How does a helical binder grip a site that is greasy in the middle and polar at the edges? The target, a TF-B3 domain-containing protein from rosids, offers leucine, isoleucine and methionine side chains bordered by a proline-containing loop, a histidine and a glutamate.

Target sequence: MATLFSKLVTRADIEGCLAIPACSLGPLPSQQGHSMNMRVHDDEGQEWTFPCFIQRNENVEPFLSVGWIEFARQRNLRIDDKVSIHEEIIKIQDTATFIRIQVERKLRVFGADIWATVKN

Starting 84-residue minibinder: MSEAEEREERLRRRYRRAFRALFRSQERMMEEFEAMMRRLRGASSAERRRLRLQFRARVRWRFQIWFQFWWQEQLEELEEAAAQ

Predicted structure:
Amino acid sequence: MATLFSKLVTRADIEGCLAIPACSLGPLPSQQGHSMNMRVHDDEGQEWTFPCFIQRNENVEPFLSVGWIEFARQRNLRIDDKVSIHEEIIKIQDTATFIRIQVERKLRVFGADIWATVKN
Amino acid sequence: MSEAEEREERLRRRYRRAFRALFRSQERMMEEFEAMMRRLRGASSAERRRLRLQFRARVRWRFQIWFQFWWQEQLEELEEAAAQ
């Protein structure tokens, strides 16, 4: 497993698209509003396809907007939940990989903070 | 040279330019590679494997996203030029 991206979810992410900044992706090539599809698997093995597009705002570096609202709503995400994107290797095909999306919530348990999977 | 061969050569030149531009844009990945190499010093065999897999995954992820947007843009430009 290799972690590709991780952030704490913001209000904007929950109300719209997940924002992935350019520093996590390197240079973004298009400014014409083309979209791509990102295929991910969640912790339950369900496959999701998120439409993504490059977003540009004045005086802000461009970022990738990930159309994930149905997923966010299904998981009842809250501000400050942690979303992570990982690459997983399929053992049956040594060169095959897939992308997994994980969401976690911080809980206070016996005076310690732990991260627990956000379930339906 | 036939029209088909000229079209192929133009496409080949676009690919060469794009891959050169992609390579230059990956200079930050080179800095990350060098940082990884420094961390490998004194690392166990298991840690070295994890660090290499982590770096490879990040390069693949960034390239795949970049390539999908770039390829779509090139296809549209080629189709627009052919329509003129």

The binder's second helix lies across this site. Every structure and outcome here is computed, not measured.

## Round 1: Q54N, W61F

If we introduce Q54N and W61F, we expect looser binding. The shorter Asn54 loses the hydrogen bond to the backbone of target Thr3. Phe61 keeps target Leu4, Leu25 and Met38 but misses Ile85, which tryptophan reaches. Either shortfall could be responsible.

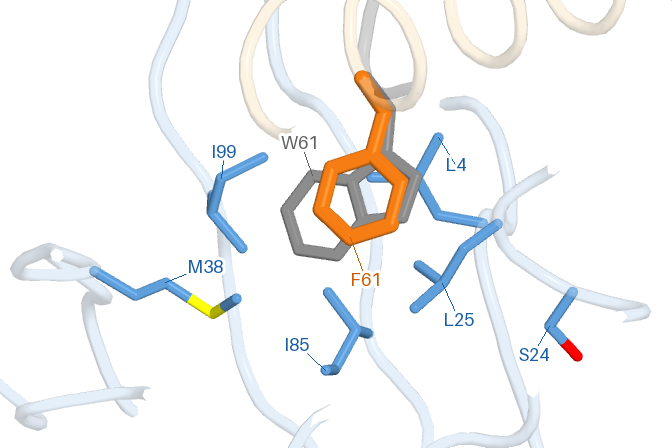
W61F near target Leu4, Leu25, Met38 and Ile85, with the old side chain gray, the new one orange and target residues blue. Each close-up shows one of several predicted models, with close polar atoms joined by dashes; only those that persist from model to model count as bonds in the text.

## Round 2: F69Y, E76Q

The F69Y/E76Q variant should bind less tightly than the working design, and it has no reliable pose. Binder Phe69 normally nestles among target Met36, Phe53, Ile54 and Leu64, where an added hydroxyl may be awkward. Replacing Glu76, which hydrogen-bonds to target His34, could also matter.

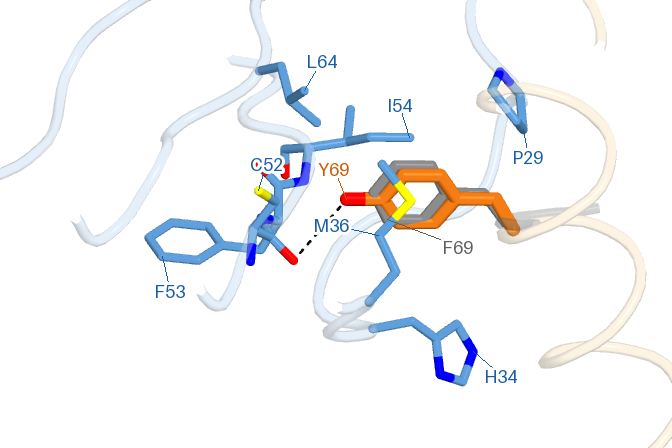
F69Y with target Met36, Phe53, Ile54 and Leu64.

## Round 3: W66M, F69L

Following W66M and F69L, predicted binding is impaired. Binder Met66 extends its position's reach from target Pro29 to Pro27 and Leu28, but Leu69 gives up Pro29, His34 and Phe53. Leucine probably underfills the space the ring occupies.

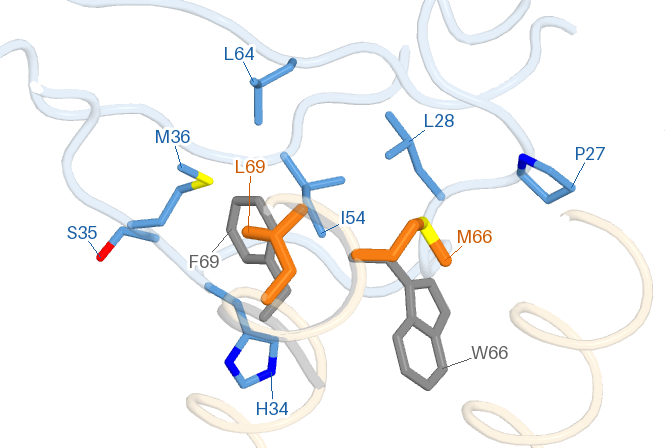
F69L and W66M with target Pro27, Leu28, Met36 and Ile54.

## Round 4: R56G, R60Q, E73Q

The predicted outcome of R56G, R60Q and E73Q is a loss of affinity. Neutral Gln60 cannot keep the salt bridge to target Glu87, and Gly56, though making no steady contact, may loosen the helix. Gln73 gains target Gln31, apparently without compensating.

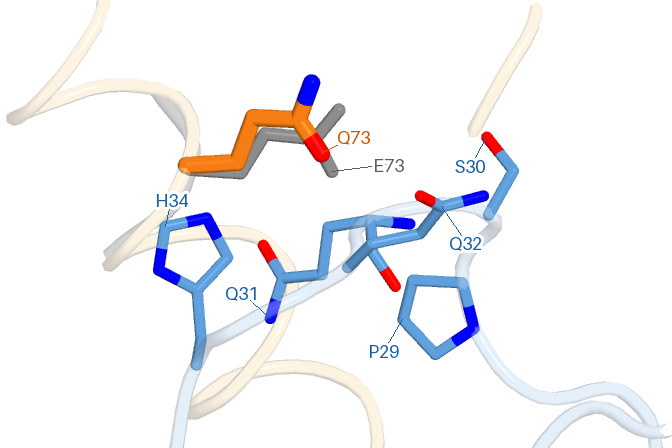
E73Q with target Pro29, Gln31 and His34.

## Round 5: A57G, F69L

With A57G and F69L, the binder is predicted to associate less readily. Gly57 lacks the methyl group that rests against target Glu87. Binder Leu69 again covers less than phenylalanine, this time also missing target Leu64.

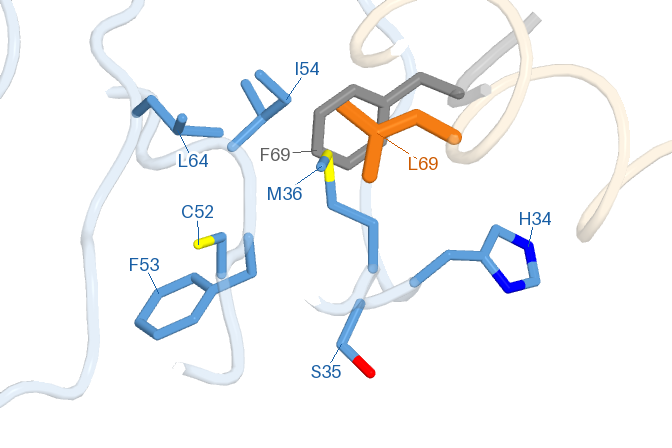
F69L with target Ser35, Met36, Ile54 and Leu64.

## Round 6: E73D, E76R

Introduce E73D and E76R, and modelled binding holds about steady. Binder Asp73 gains a hydrogen bond to target His34, while Arg76 keeps the one glutamate makes. Histidine can donate or accept, which may explain why either charge serves. The starting sequence remains the working design.

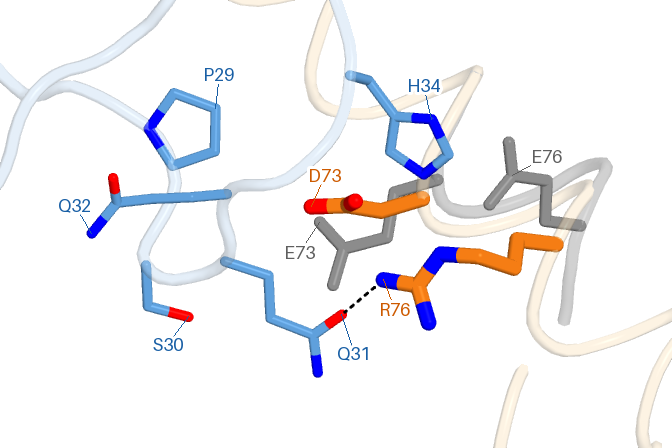
E73D and E76R with target Gln31 and His34.

## Round 7: A57W, R58W, E73K

The A57W/R58W/E73K variant should bind far less tightly, and its placement is uncertain. Binder Ala57 sits against target Glu87, and Arg58 skims Thr3 and Leu4, so bulky indoles plausibly crowd these strands. The charge reversal at binder position 73 may contribute.

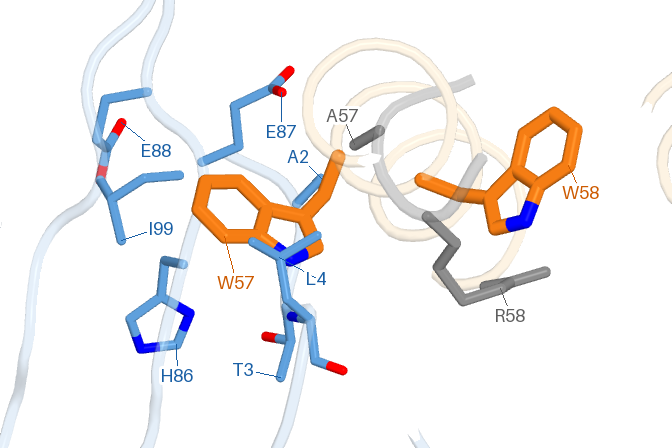
A57W and R58W, laid onto the earlier design's pose, with target Thr3, Leu4 and Glu87.

## Round 8: W61F, W66L

Following W61F and W66L, computed binding weakens, with no dependable pose. Binder Trp61 normally covers the hydrophobic patch around target Leu4, and Trp66 leans on Pro29. Shrinking both presumably removes too much nonpolar surface.

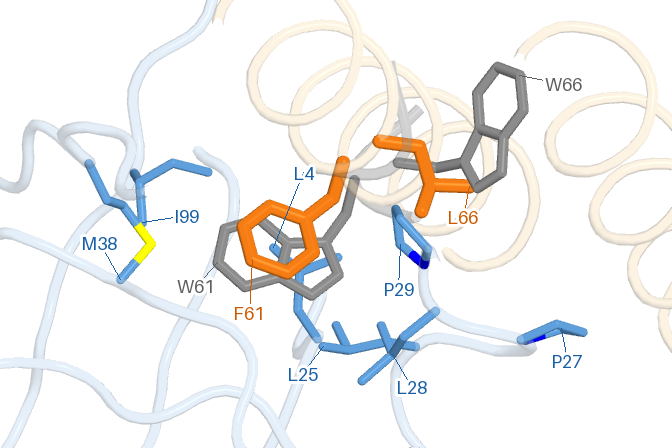
W61F and W66L with target Leu4, Leu25, Pro29 and Met38.

## Round 9: L53E, Q68G

For L53E and Q68G, the prediction is a gain of affinity. Binder Glu53 makes no steady contact, replacing a leucine that only brushes the target. Gly68 largely vacates target Met36, which binder Gln72 now touches while Ile65 lets go. The helix may settle differently, but the contacts offer no clear explanation. Both substitutions enter the working design.

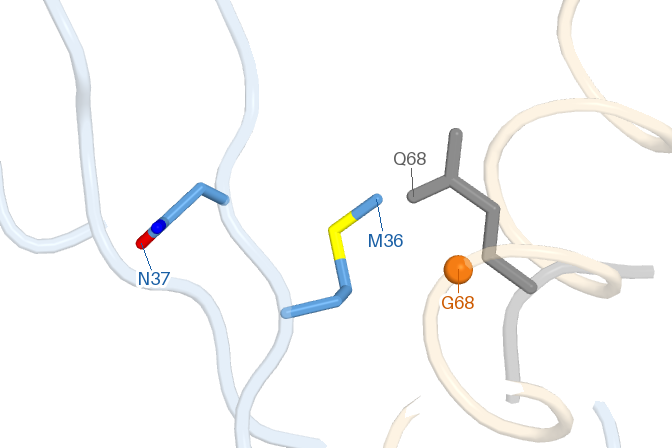
Q68G with target Met36 and Asn37.

## Round 10: A18H, E76R

The A18H/E76R variant is predicted to associate more readily. His18, on the binder's first helix, reaches target Pro29, which alanine does not. Arg76 both hydrogen-bonds to and lies against target His34, and binder Trp66 gains Leu28 and a hydrogen bond to the Pro27 backbone. A fuller grip on this loop is the likely benefit, and both substitutions carry forward.

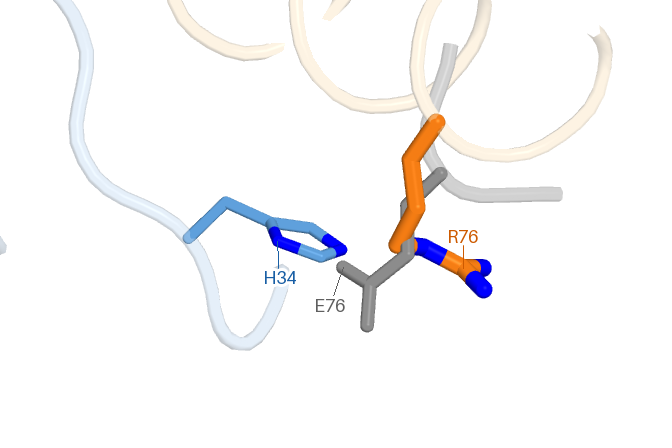
E76R with target His34.

## Round 11: R62Y, F69L, R76S

If we introduce R62Y, F69L and R76S, we expect much looser binding. Binder Tyr62 keeps arginine's hydrogen bond to the target Pro27 backbone but loses the one to Leu25. Leu69 abandons target Cys52, Phe53 and Leu64, and short Ser76 scarcely reaches His34. New first-helix contacts with target Leu25 do not appear to offset this.

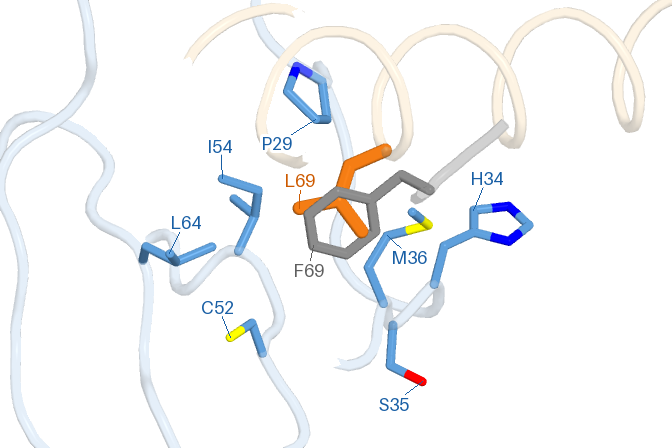
F69L with target His34, Met36, Cys52 and Leu64.

## Round 12: R60Y, R62M

The R60Y/R62M variant should bind far less tightly, and no trustworthy pose emerges. Tyrosine cannot replace binder Arg60's salt bridge to target Glu87, nor can methionine donate Arg62's hydrogen bonds to the Leu25 and Pro27 backbone. Losing both polar anchors probably explains the drop.

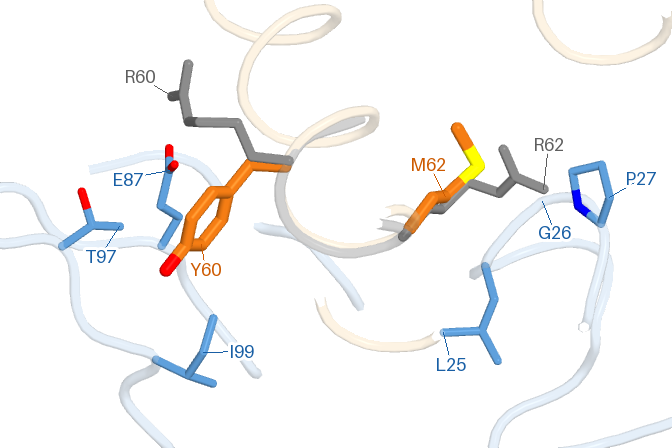
R62M and R60Y with target Leu25, Pro27 and Glu87.

## Round 13: R17E, R58K, E73D

Following R17E, R58K and E73D, predicted binding improves. Binder Lys58 trades arginine's contact with target Leu4 for a hydrogen bond to the Ser24 backbone. That is a plausible but unproven source of the gain, since Glu17 has no steady partner and Asp73 only grazes target Gln31 and His34. All three join the working design.

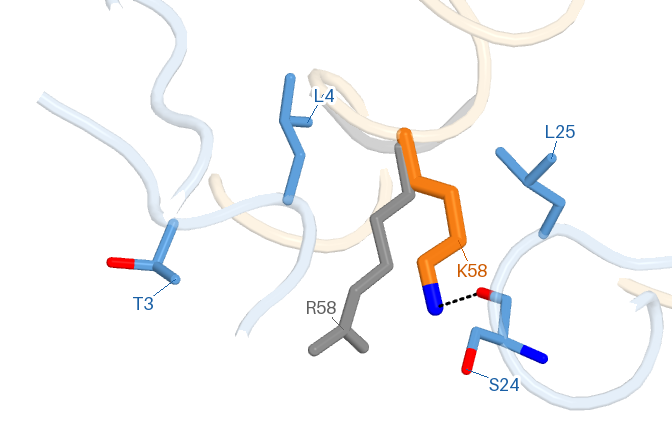
R58K with target Leu4 and Ser24.

## Round 14: S25Q, E31R, W66L

With S25Q, E31R and W66L, the predicted outcome is lower affinity. Binder Leu66 keeps target Pro29 but loses Leu28 and, lacking an indole NH, the hydrogen bond to Pro27. Binder His18 and Lys58 also lose their partners. Gln25 touches target Pro27 as serine does, while Arg31 makes no steady contact.

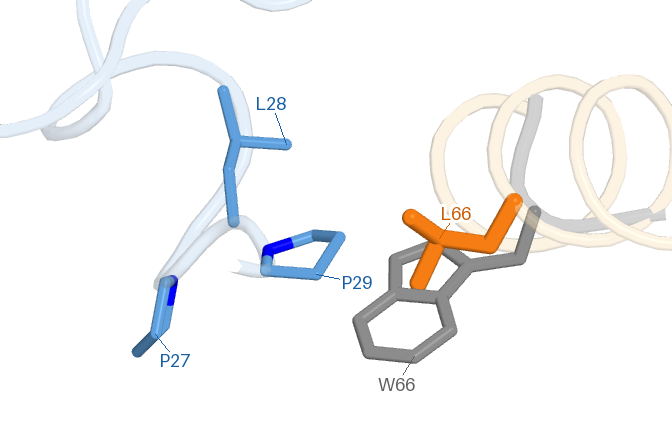
W66L with target Pro27, Leu28 and Pro29.

## Round 15: R24A, S25Q

The R24A/S25Q variant is expected to associate less readily. Binder position 24 has no steady contact either way, and Gln25 still meets target Pro27. The effect may be indirect: binder Trp66 loses its hydrogen bond to Pro27, and Ile65 loses target Met38.

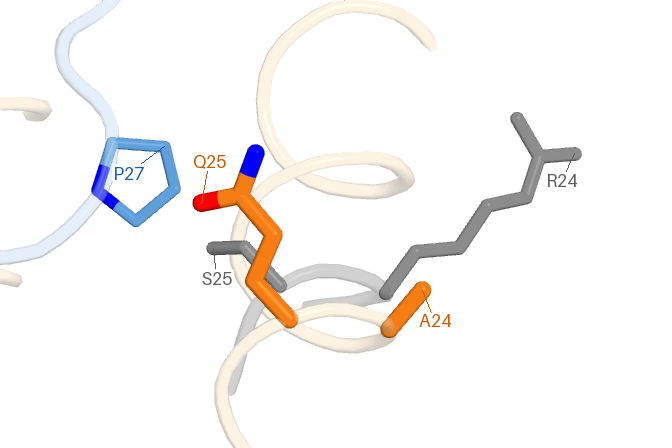
S25Q and R24A with target Pro27.

## Round 16: W61M, I65L

If we introduce W61M and I65L, modelled binding loosens. In the working design, binder Trp61 contacts target Leu4, Phe5, Ile20, Leu25, Met38, Ile85 and Ile99; slender Met61 retains only the leucines. Binder Leu65 moves from target Leu25 and Met38 to Met36 and Leu64. The pocket is probably left underfilled.

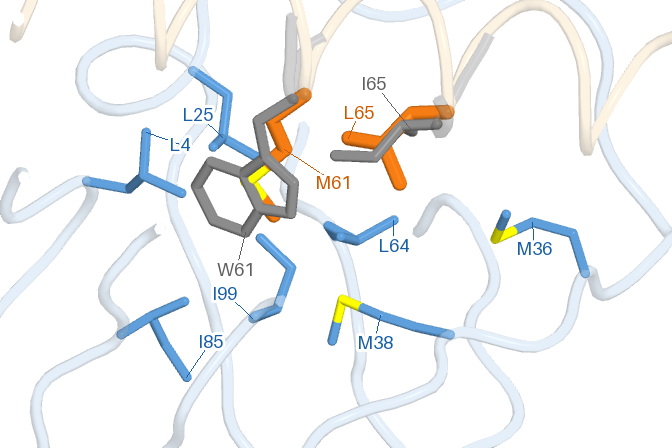
W61M and I65L with target Leu4, Leu25, Met38 and Ile85.

## What this target wants

The best design comes from round 13 and carries R17E, A18H, L53E, R58K, Q68G, E73D and E76R. It is predicted to bind far better than the start, with a confidently modelled interface.

Final sequence: MSEAEEREERLRRRYREHFRALFRSQERMMEEFEAMMRRLRGASSAERRRLREQFRAKVRWRFQIWFGFWWQDQLRELEEAAAQ

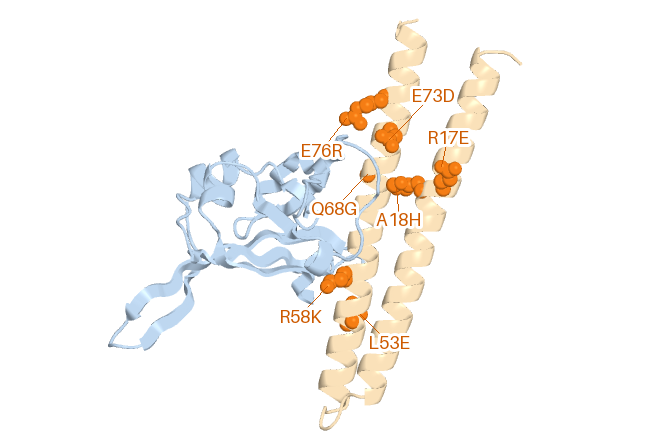
The final complex, with the target pale blue, the binder pale orange and side chains that differ from the start as orange spheres.

The predictions favor large aromatics in the hydrophobic center: binder Trp61 in the pocket lined by target Leu4, Met38 and Ile85, Phe69 against Phe53 and Leu64, and Ile65 between them. Binder Trp66, His18 and Ser25 hold the target's Pro27–Pro29 loop.

At the edges, they favor polar partners: binder Arg60 for target Glu87, Arg76 or another long hydrogen-bonding residue for His34, and Gln54, Lys58 and Arg62 for exposed backbone.

The models argue against shrinking the aromatics, adding a hydroxyl at binder position 69, crowding positions 57 and 58, or removing the arginines at 60 and 62. Because substitutions always come in groups here, each individual preference remains an inference.